# Fitting a nanobody to a halobacterial output domain

The target is a halobacterial output domain-containing protein from Natrialbaceae, possibly a single domain of it. The site combines a helical face with nearby loops and a little strand.

Target sequence: MSAVTQSPRYTEISVSDHAYERWAERSSRPKLNPRVAWLEAIPVDYPSAKPPAEYARYHEVTEMILLADPNGRLVTCIPLEHRSQNEQQYVRSQVTDE

Starting nanobody: EVQLVESGGGLVQAGGSLRLSCAASGFTVSDYRTGWYRQAPGKQRVVVASIDTEGDPAYANSVKGRFTISRDNAKNTVYLQMNSLKPEDTAVYYCARVIELPDSVSISWGQGTQVTVSS

Backbone model:
């Protein structure tokens, strides 16, 4: 029996106009649907997130930080390479096995 | 009925190679984004590689240069060639079909195949 279960909460994440614009401008894969990127991304602790963003994920293929509010709305996305070296290291340490 | 059946997993020494296969039925692999995800014990399932309808691949940084996704449309099969394997590649590997709908995303998963890399 195959378990077809992934947390379905995020398969219907909404994407704000702002987040679409940031994705199109900044992603190495601008044609990839940001909803797919959210699904593929790994939850990370990202202390620099500002309200309304409360949830952060890191999408490794594009190296983007994806920020969502409590209502499941993607509010922005940020290339990790635009962040300080300390932030980059902190995020990468959460998704990289040493 | 849509089915994705992974095979080719196993135990391999670090530095070794494996080739995973995902035999698809109930849909044509070139009509959808497909990919490989992996889940290590106690961790979330994460993307390893994907291939879109145009045949363009994408890779997680941790596997770039070591893994290659491909597909054989005649066999309706997606492959993952894994070279220079490391212990941190140890995980269950899942094949997936991704459907991008106007307002949502739907994913069909295979059952997974275990890959274990020993040092």
């Amino acid at each position: 029996m195959s378990a077809v279960t992934q947390s379905p909460r995020y398969t219907e994440i909404s994407v704000s106009d702002h987040a679409y614009e940031r994705w199109a401008e900044r992603s190495s894969r601008p044609k990839l649907n940001p909803r797919v990127a959210w699904l593929e991304a790994i939850p990370v602790d990202y202390p620099s997130a500002k309200p309304p963003a409360e949830y952060a994920r890191y999408h490794e293929v594009t190296e983007m930080i994806l920020l969502a509010d409590p209502n499941g709305r993607l509010v922005t996305c940020i290339p990790l390479e635009h962040r300080s070296q300390n932030e980059q290291q902190y995020v990468r340490s959460q998704v990289t096995d040493e | 009925e849509v089915q994705l059946v992974e095979s080719g997993g196993g135990l391999v020494q670090a530095g070794g190679s494996l080739r995973l296969s995902c035999a698809a039925s109930g849909f044509t692999v070139s009509d959808y984004r497909t990919g490989w995800y992996r889940q290590a014990p106690g961790k979330q399932r994460v993307v390893v590689a994907s291939i879109d309808t145009e045949g363009d691949p994408a890779y997680a940084n941790s596997v770039k240069g070591r893994f290659t996704i491909s597909r054989d449309n005649a066999k309706n099969t997606v492959y993952l060639q894994m070279n220079s394997l490391k212990p941190e590649d140890t995980a269950v590997y899942y094949c997936a079909r991704v459907i991008e709908l106007p307002d949502s995303v739907s994913i069909s998963w295979g059952q997974g195949t275990q890959v274990t890399v020993s040092s």

Numbering runs sequentially along each chain, without an antibody scheme. The nanobody's CDR3 loop lies against target helix residues R35, V36 and L39, its CDR2 loop sits near target R29, and its framework meets target E40, I42, E60, E63 and D97.

All structures and outcomes here are computed, not measured, with each effect drawn from a comparison of predicted interfaces. Each variant is made from and compared with the parent, the best design so far. Substitutions are always in the nanobody.

## CDR3 and the rim of the site

What do V98W and E100Y do in CDR3, where both original residues rest on target V36 and E100 also meets target N33? The pair gives a predicted loss and is dropped. No reliable pose emerges, perhaps because there is too little room for both aromatic rings.

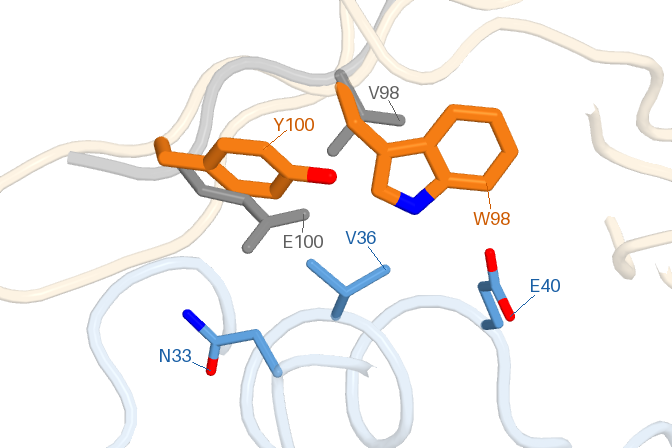
V98W and E100Y laid onto the parent's pose, with old side chains gray, new ones orange and target N33, V36 and E40 blue. Each close-up shows one of several predicted models, with close polar atoms joined by dashes; a bond that most other predictions lack is treated as absent in the text.

CDR2's Y59 grazes target V61, and CDR3's S104 brushes target T11, E12 and R35, so how do Y59F and S104G fare? The modelled interaction gets weaker, and the parent stays. The variant's placement is uncertain. Glycine may loosen the loop, but these faint contacts explain little.

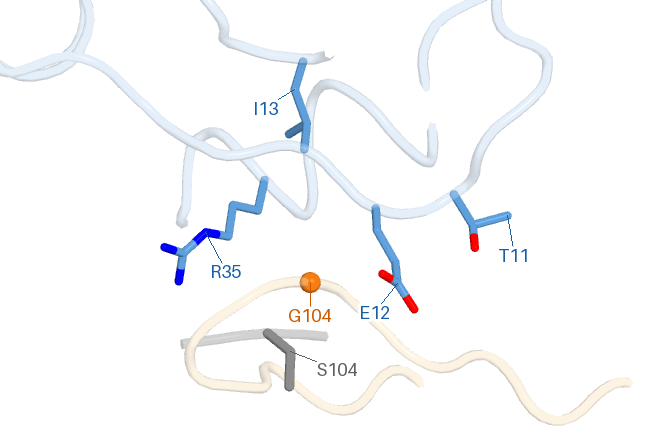
S104G beside target T11, E12, I13 and R35.

What follows from D103Y, at a CDR3 aspartate that only skims target R35? This variant is predicted to bind more weakly and is set aside. It has no dependable pose, possibly because a bulky ring suits this part of the loop poorly.

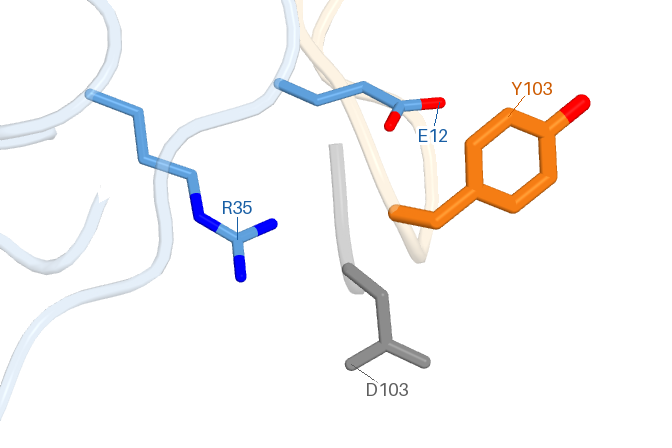
D103Y with target E12 and R35.

Suppose D103Y comes with S104Y, replacing neighbors that lie lightly against target R35 and, for S104, target T11 and E12? The result is a predicted loss, so neither is kept. The pose is again unresolved, and the second tyrosine does not rescue the first.

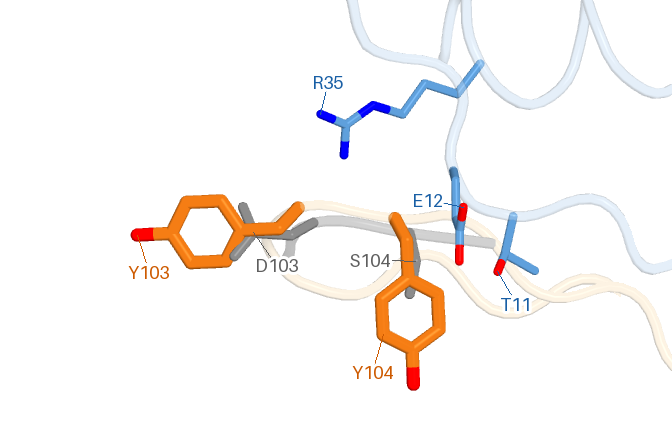
D103Y and S104Y near target T11, E12 and R35.

## CDR2 and the helical face

Neither E54 in CDR2 nor S106 in CDR3 touches the target steadily, so what comes of E54D with S106T? The modelled interaction gets stronger, and this variant becomes the parent. D54 forms a salt bridge with target K31, as does the nanobody's unchanged D56, while T106 still lacks a steady contact. The shorter acid may gather negative charge neatly around the lysine, although neither substitution is tested alone.

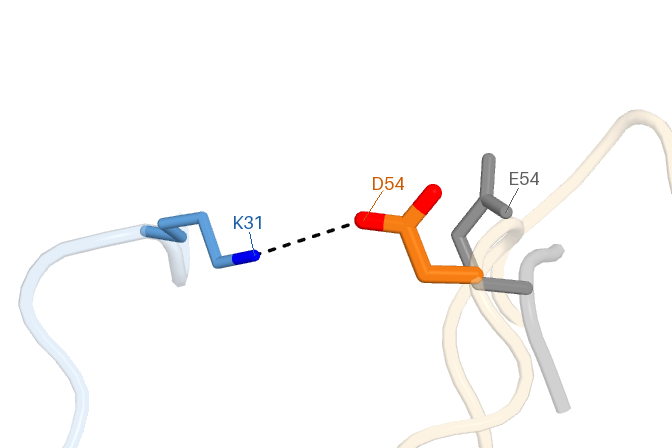
E54D and target K31.

How does the design respond to D54Q and V105N, which replace an acid paired with target K31 and a CDR3 valine nestled against target R35, V36 and L39? A large predicted loss rules the pair out. No pose can be trusted. Glutamine lacks the charge for a salt bridge and asparagine brings a polar group to a hydrophobic patch, so either could be responsible.

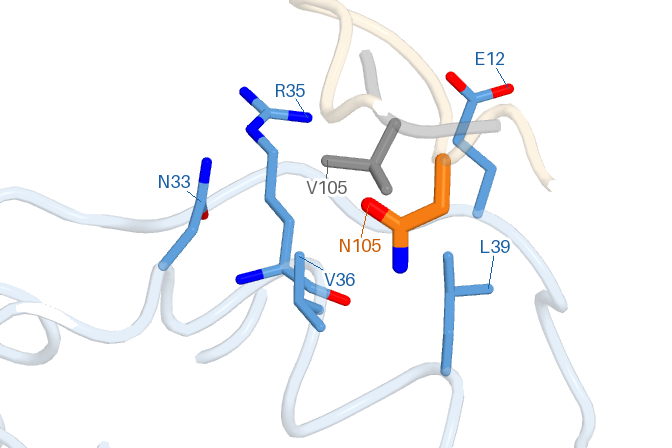
V105N laid onto the parent's pose, among target E12, N33, R35, V36 and L39.

What about D103E with V105P, given that D103 now has a backbone hydrogen bond to target R35 and V105 covers the helix? The variant is predicted to bind far more weakly and is discarded. Its placement is unclear. Proline may distort the loop, though the longer acid could also contribute.

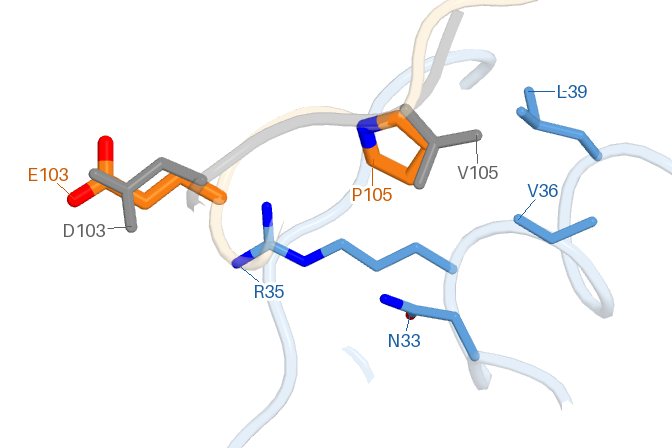
D103E and V105P with target N33, R35, V36 and L39.

What happens when Y59W enlarges the CDR2 ring that grazes target V61? Predicted binding is essentially unchanged, and the parent keeps tyrosine. W59 reaches target R29 as well as V61, but apparently too lightly to matter here.

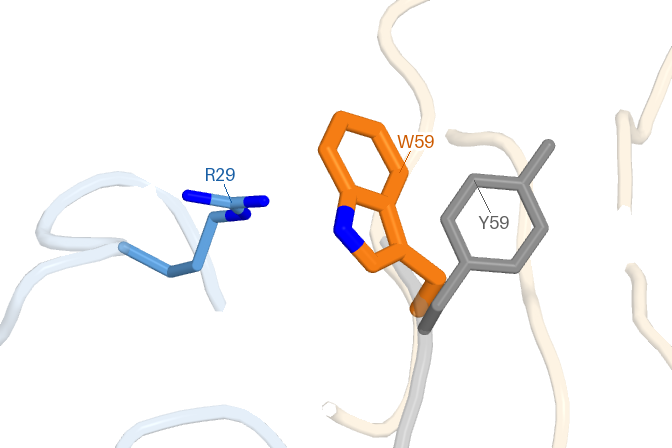
Y59W next to target R29.

How do D54E and V98I fare, each adding a carbon, one at the salt bridge to target K31 and the other against target V36? The modelled interaction weakens, leaving the parent in place. There is no convincing pose. The result fits a preference for aspartate at nanobody position 54, but crowding by isoleucine is also possible.

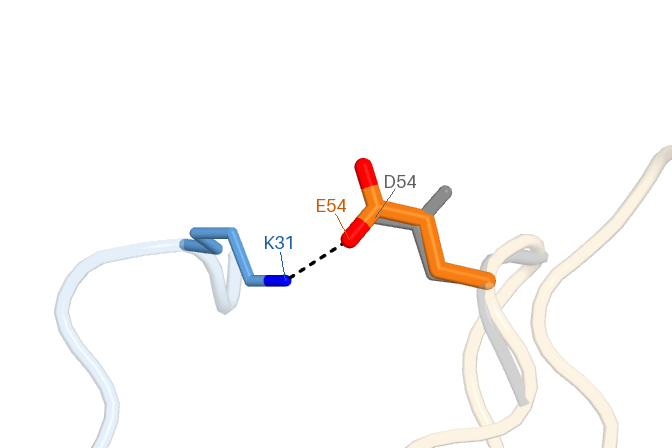
D54E beside target K31.

CDR3's I107 leans on target L39, so what is the effect of I107L? It brings a predicted gain and is carried forward. Leucine meets the same target residue, so the contacts alone do not explain the difference. Branching farther from the backbone may give an easier fit.

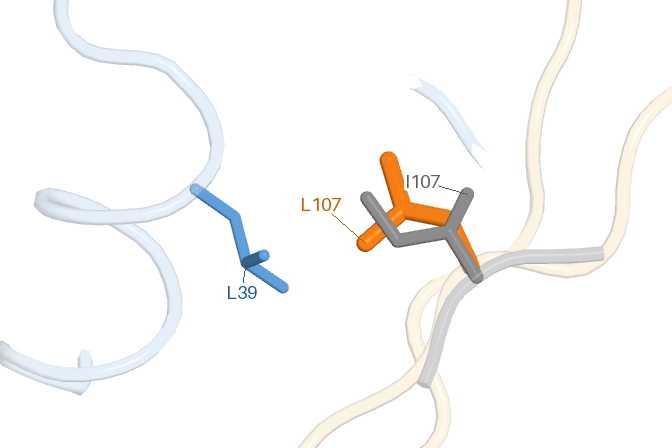
I107L with target L39.

## The target loop from K31 to N33

What does D56W do, putting an aromatic ring in place of a CDR2 acid that bridges to target K31? The modelled interaction gets much weaker, and D56 stays. W56 finds no steady partner, and the bridges from nanobody D52 and D54 to target K31 vanish too, suggesting that these acids work as a unit.

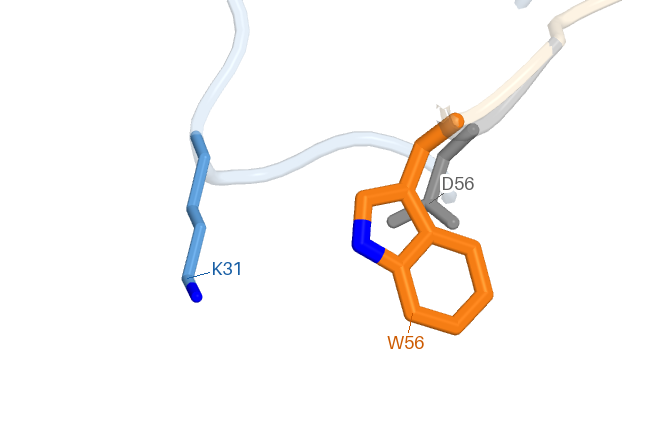
D56W near target K31.

With D52 and D54 each paired to target K31, what results from D52E plus D54W? The predicted loss is large, and both are dropped. The nanobody cannot be placed reliably. Lengthening one acid while swapping another for a bulky ring probably disrupts the arrangement around the lysine.

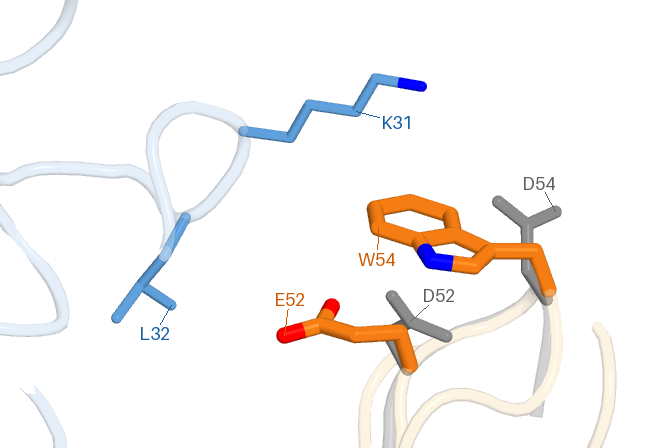
D52E and D54W with target K31 and L32.

CDR3's E100 hydrogen-bonds to target N33 and lies against target N33 and V36, so how does E100Q compare? It is predicted to bind far more weakly, and the parent stands. No clear pose is found. Glutamine is similar in size, which points to a need for the carboxylate's charge or its ability to accept hydrogen bonds.

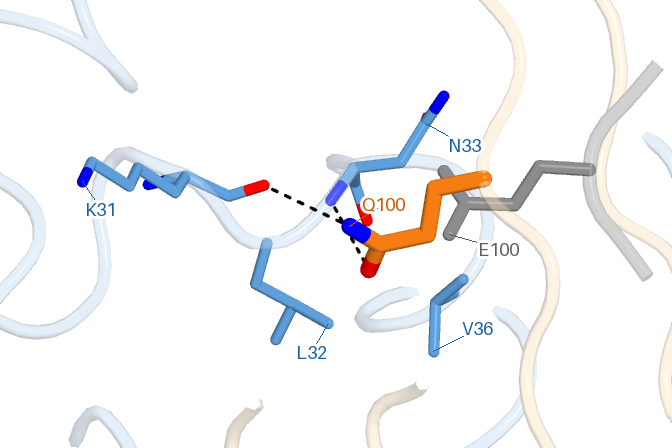
E100Q among target K31, L32, N33 and V36.

What if D54K replaces the aspartate bridging to target K31 with lysine? A large predicted loss follows, and the substitution is rejected. The pose shifts, K54 has no lasting contact, and nanobody D52 and D56 lose their bridges to target K31. Repulsion between the lysines is a likely cause.

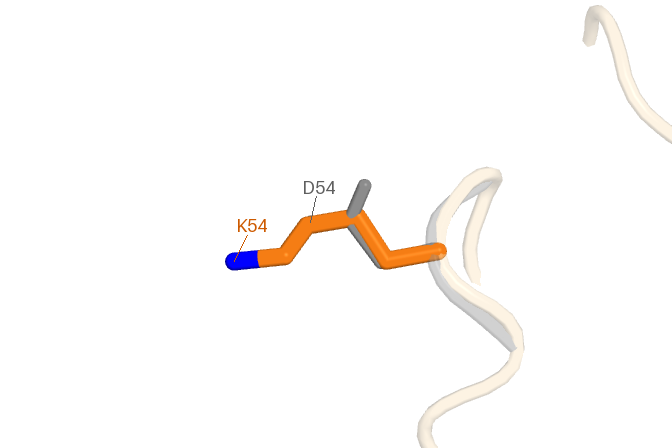
D54K, with the parent laid onto the variant's pose and no target residue close enough to draw.

## The flanks of CDR2 and CDR3

How does Y59W behave in a parent carrying L107, where Y59 still only brushes target V61? This time it is predicted to bind more tightly and joins the parent. W59 skims target R29 and V61 just as before, so the contacts do not account for the gain. Its effect may depend on the surrounding sequence.

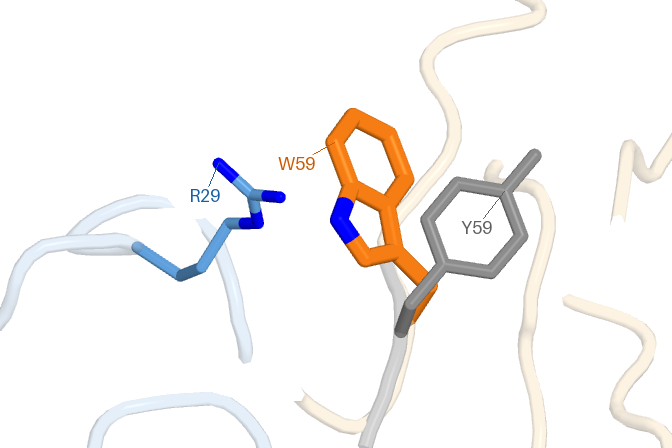
Y59W alongside target R29.

What comes of I99T, at a CDR3 position with no steady target contact? The modelled interaction holds about level, and I99 is retained. Threonine also finds no partner, which may be why the change matters so little.

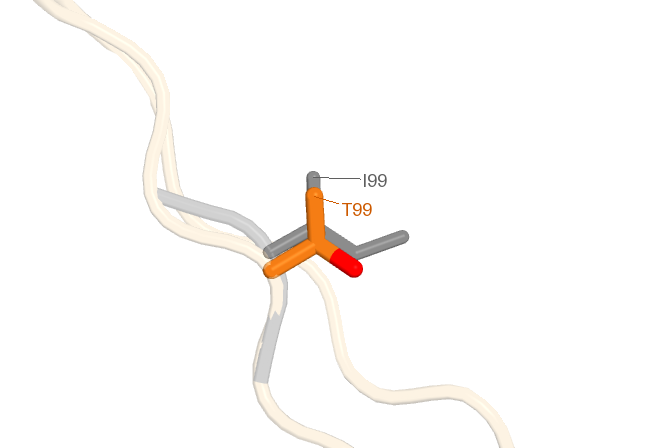
I99T, with no target residue near enough to show.

In the current parent, D103 grazes target R35 and L107 no longer has a steady contact, so what do D103N and L107F produce? Together they give a predicted gain and form the new parent. F107 settles against target L39, while N103 lightly touches target E12 and R35. In the framework, Q44 now meets target P43, and N61 and S62 hydrogen-bond to target E60, the former backbone to backbone. The larger ring may help seat the nanobody, but the credit cannot be divided between the substitutions.

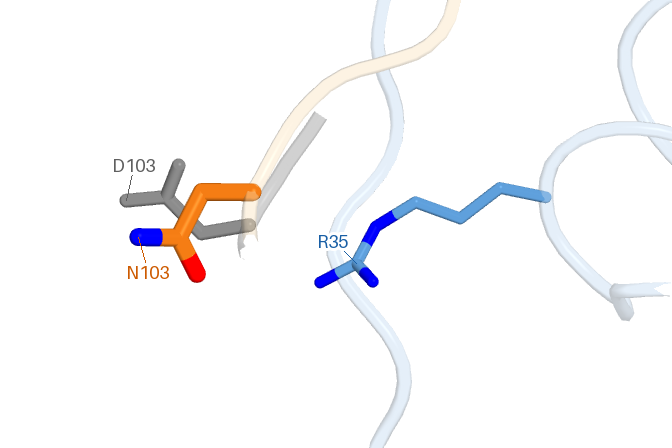
D103N beside target R35.

What is the effect of D56E with F107I, altering an acid paired with target K31 and the ring resting on target L39? The modelled interaction becomes far weaker, so the parent is kept. The pose is undetermined. Earlier parents hold a pose with I107, which casts suspicion on the longer acid without isolating it.

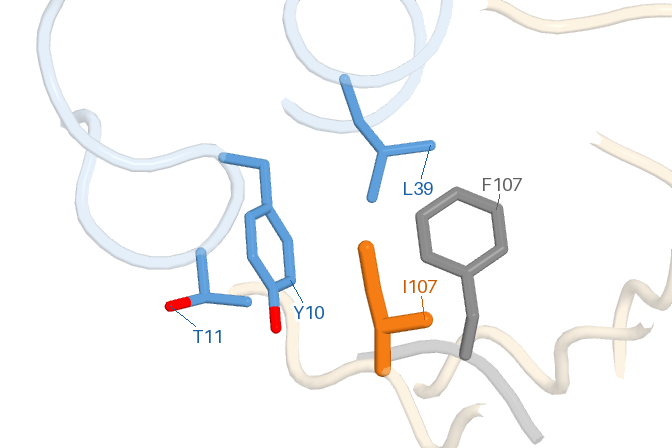
F107I with target Y10, T11 and L39.

## The whole interface

The best design carries E54D, Y59W, D103N, S106T and I107F, the last reached by way of leucine. It is predicted to bind far more tightly than the start, with moderate confidence in the modelled interface.

Final sequence: EVQLVESGGGLVQAGGSLRLSCAASGFTVSDYRTGWYRQAPGKQRVVVASIDTDGDPAWANSVKGRFTISRDNAKNTVYLQMNSLKPEDTAVYYCARVIELPNSVTFSWGQGTQVTVSS

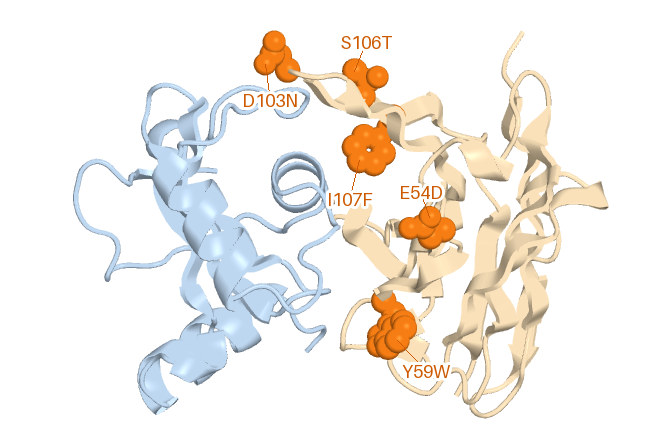
The whole final complex, with the target pale blue, the nanobody pale orange and side chains that differ from the start as orange spheres.

The predictions favor short acids at nanobody positions 52, 54 and 56 around target K31, and glutamate at 100 facing target N33. Along the helix, the favored design uses hydrophobic side chains: compact valines at 98 and 105 against target V36, and phenylalanine at 107 against target L39, where leucine also outperforms isoleucine. Tryptophan at 59 helps in one parent and is neutral in another.

The framework supplies much of the remaining interface, though no variant tests it. Its Y37 meets target E40, Q44 and V46 meet target I42, N61 and S62 meet target E60, and K43 pairs with target D97.

The predictions argue against removing or reversing charge in the CDR2 aspartate cluster, neutralizing nanobody E100, or placing tyrosine at 103. On the less direct evidence of paired substitutions, they also disfavor longer acids in that cluster, larger side chains at 98, and asparagine or proline at 105.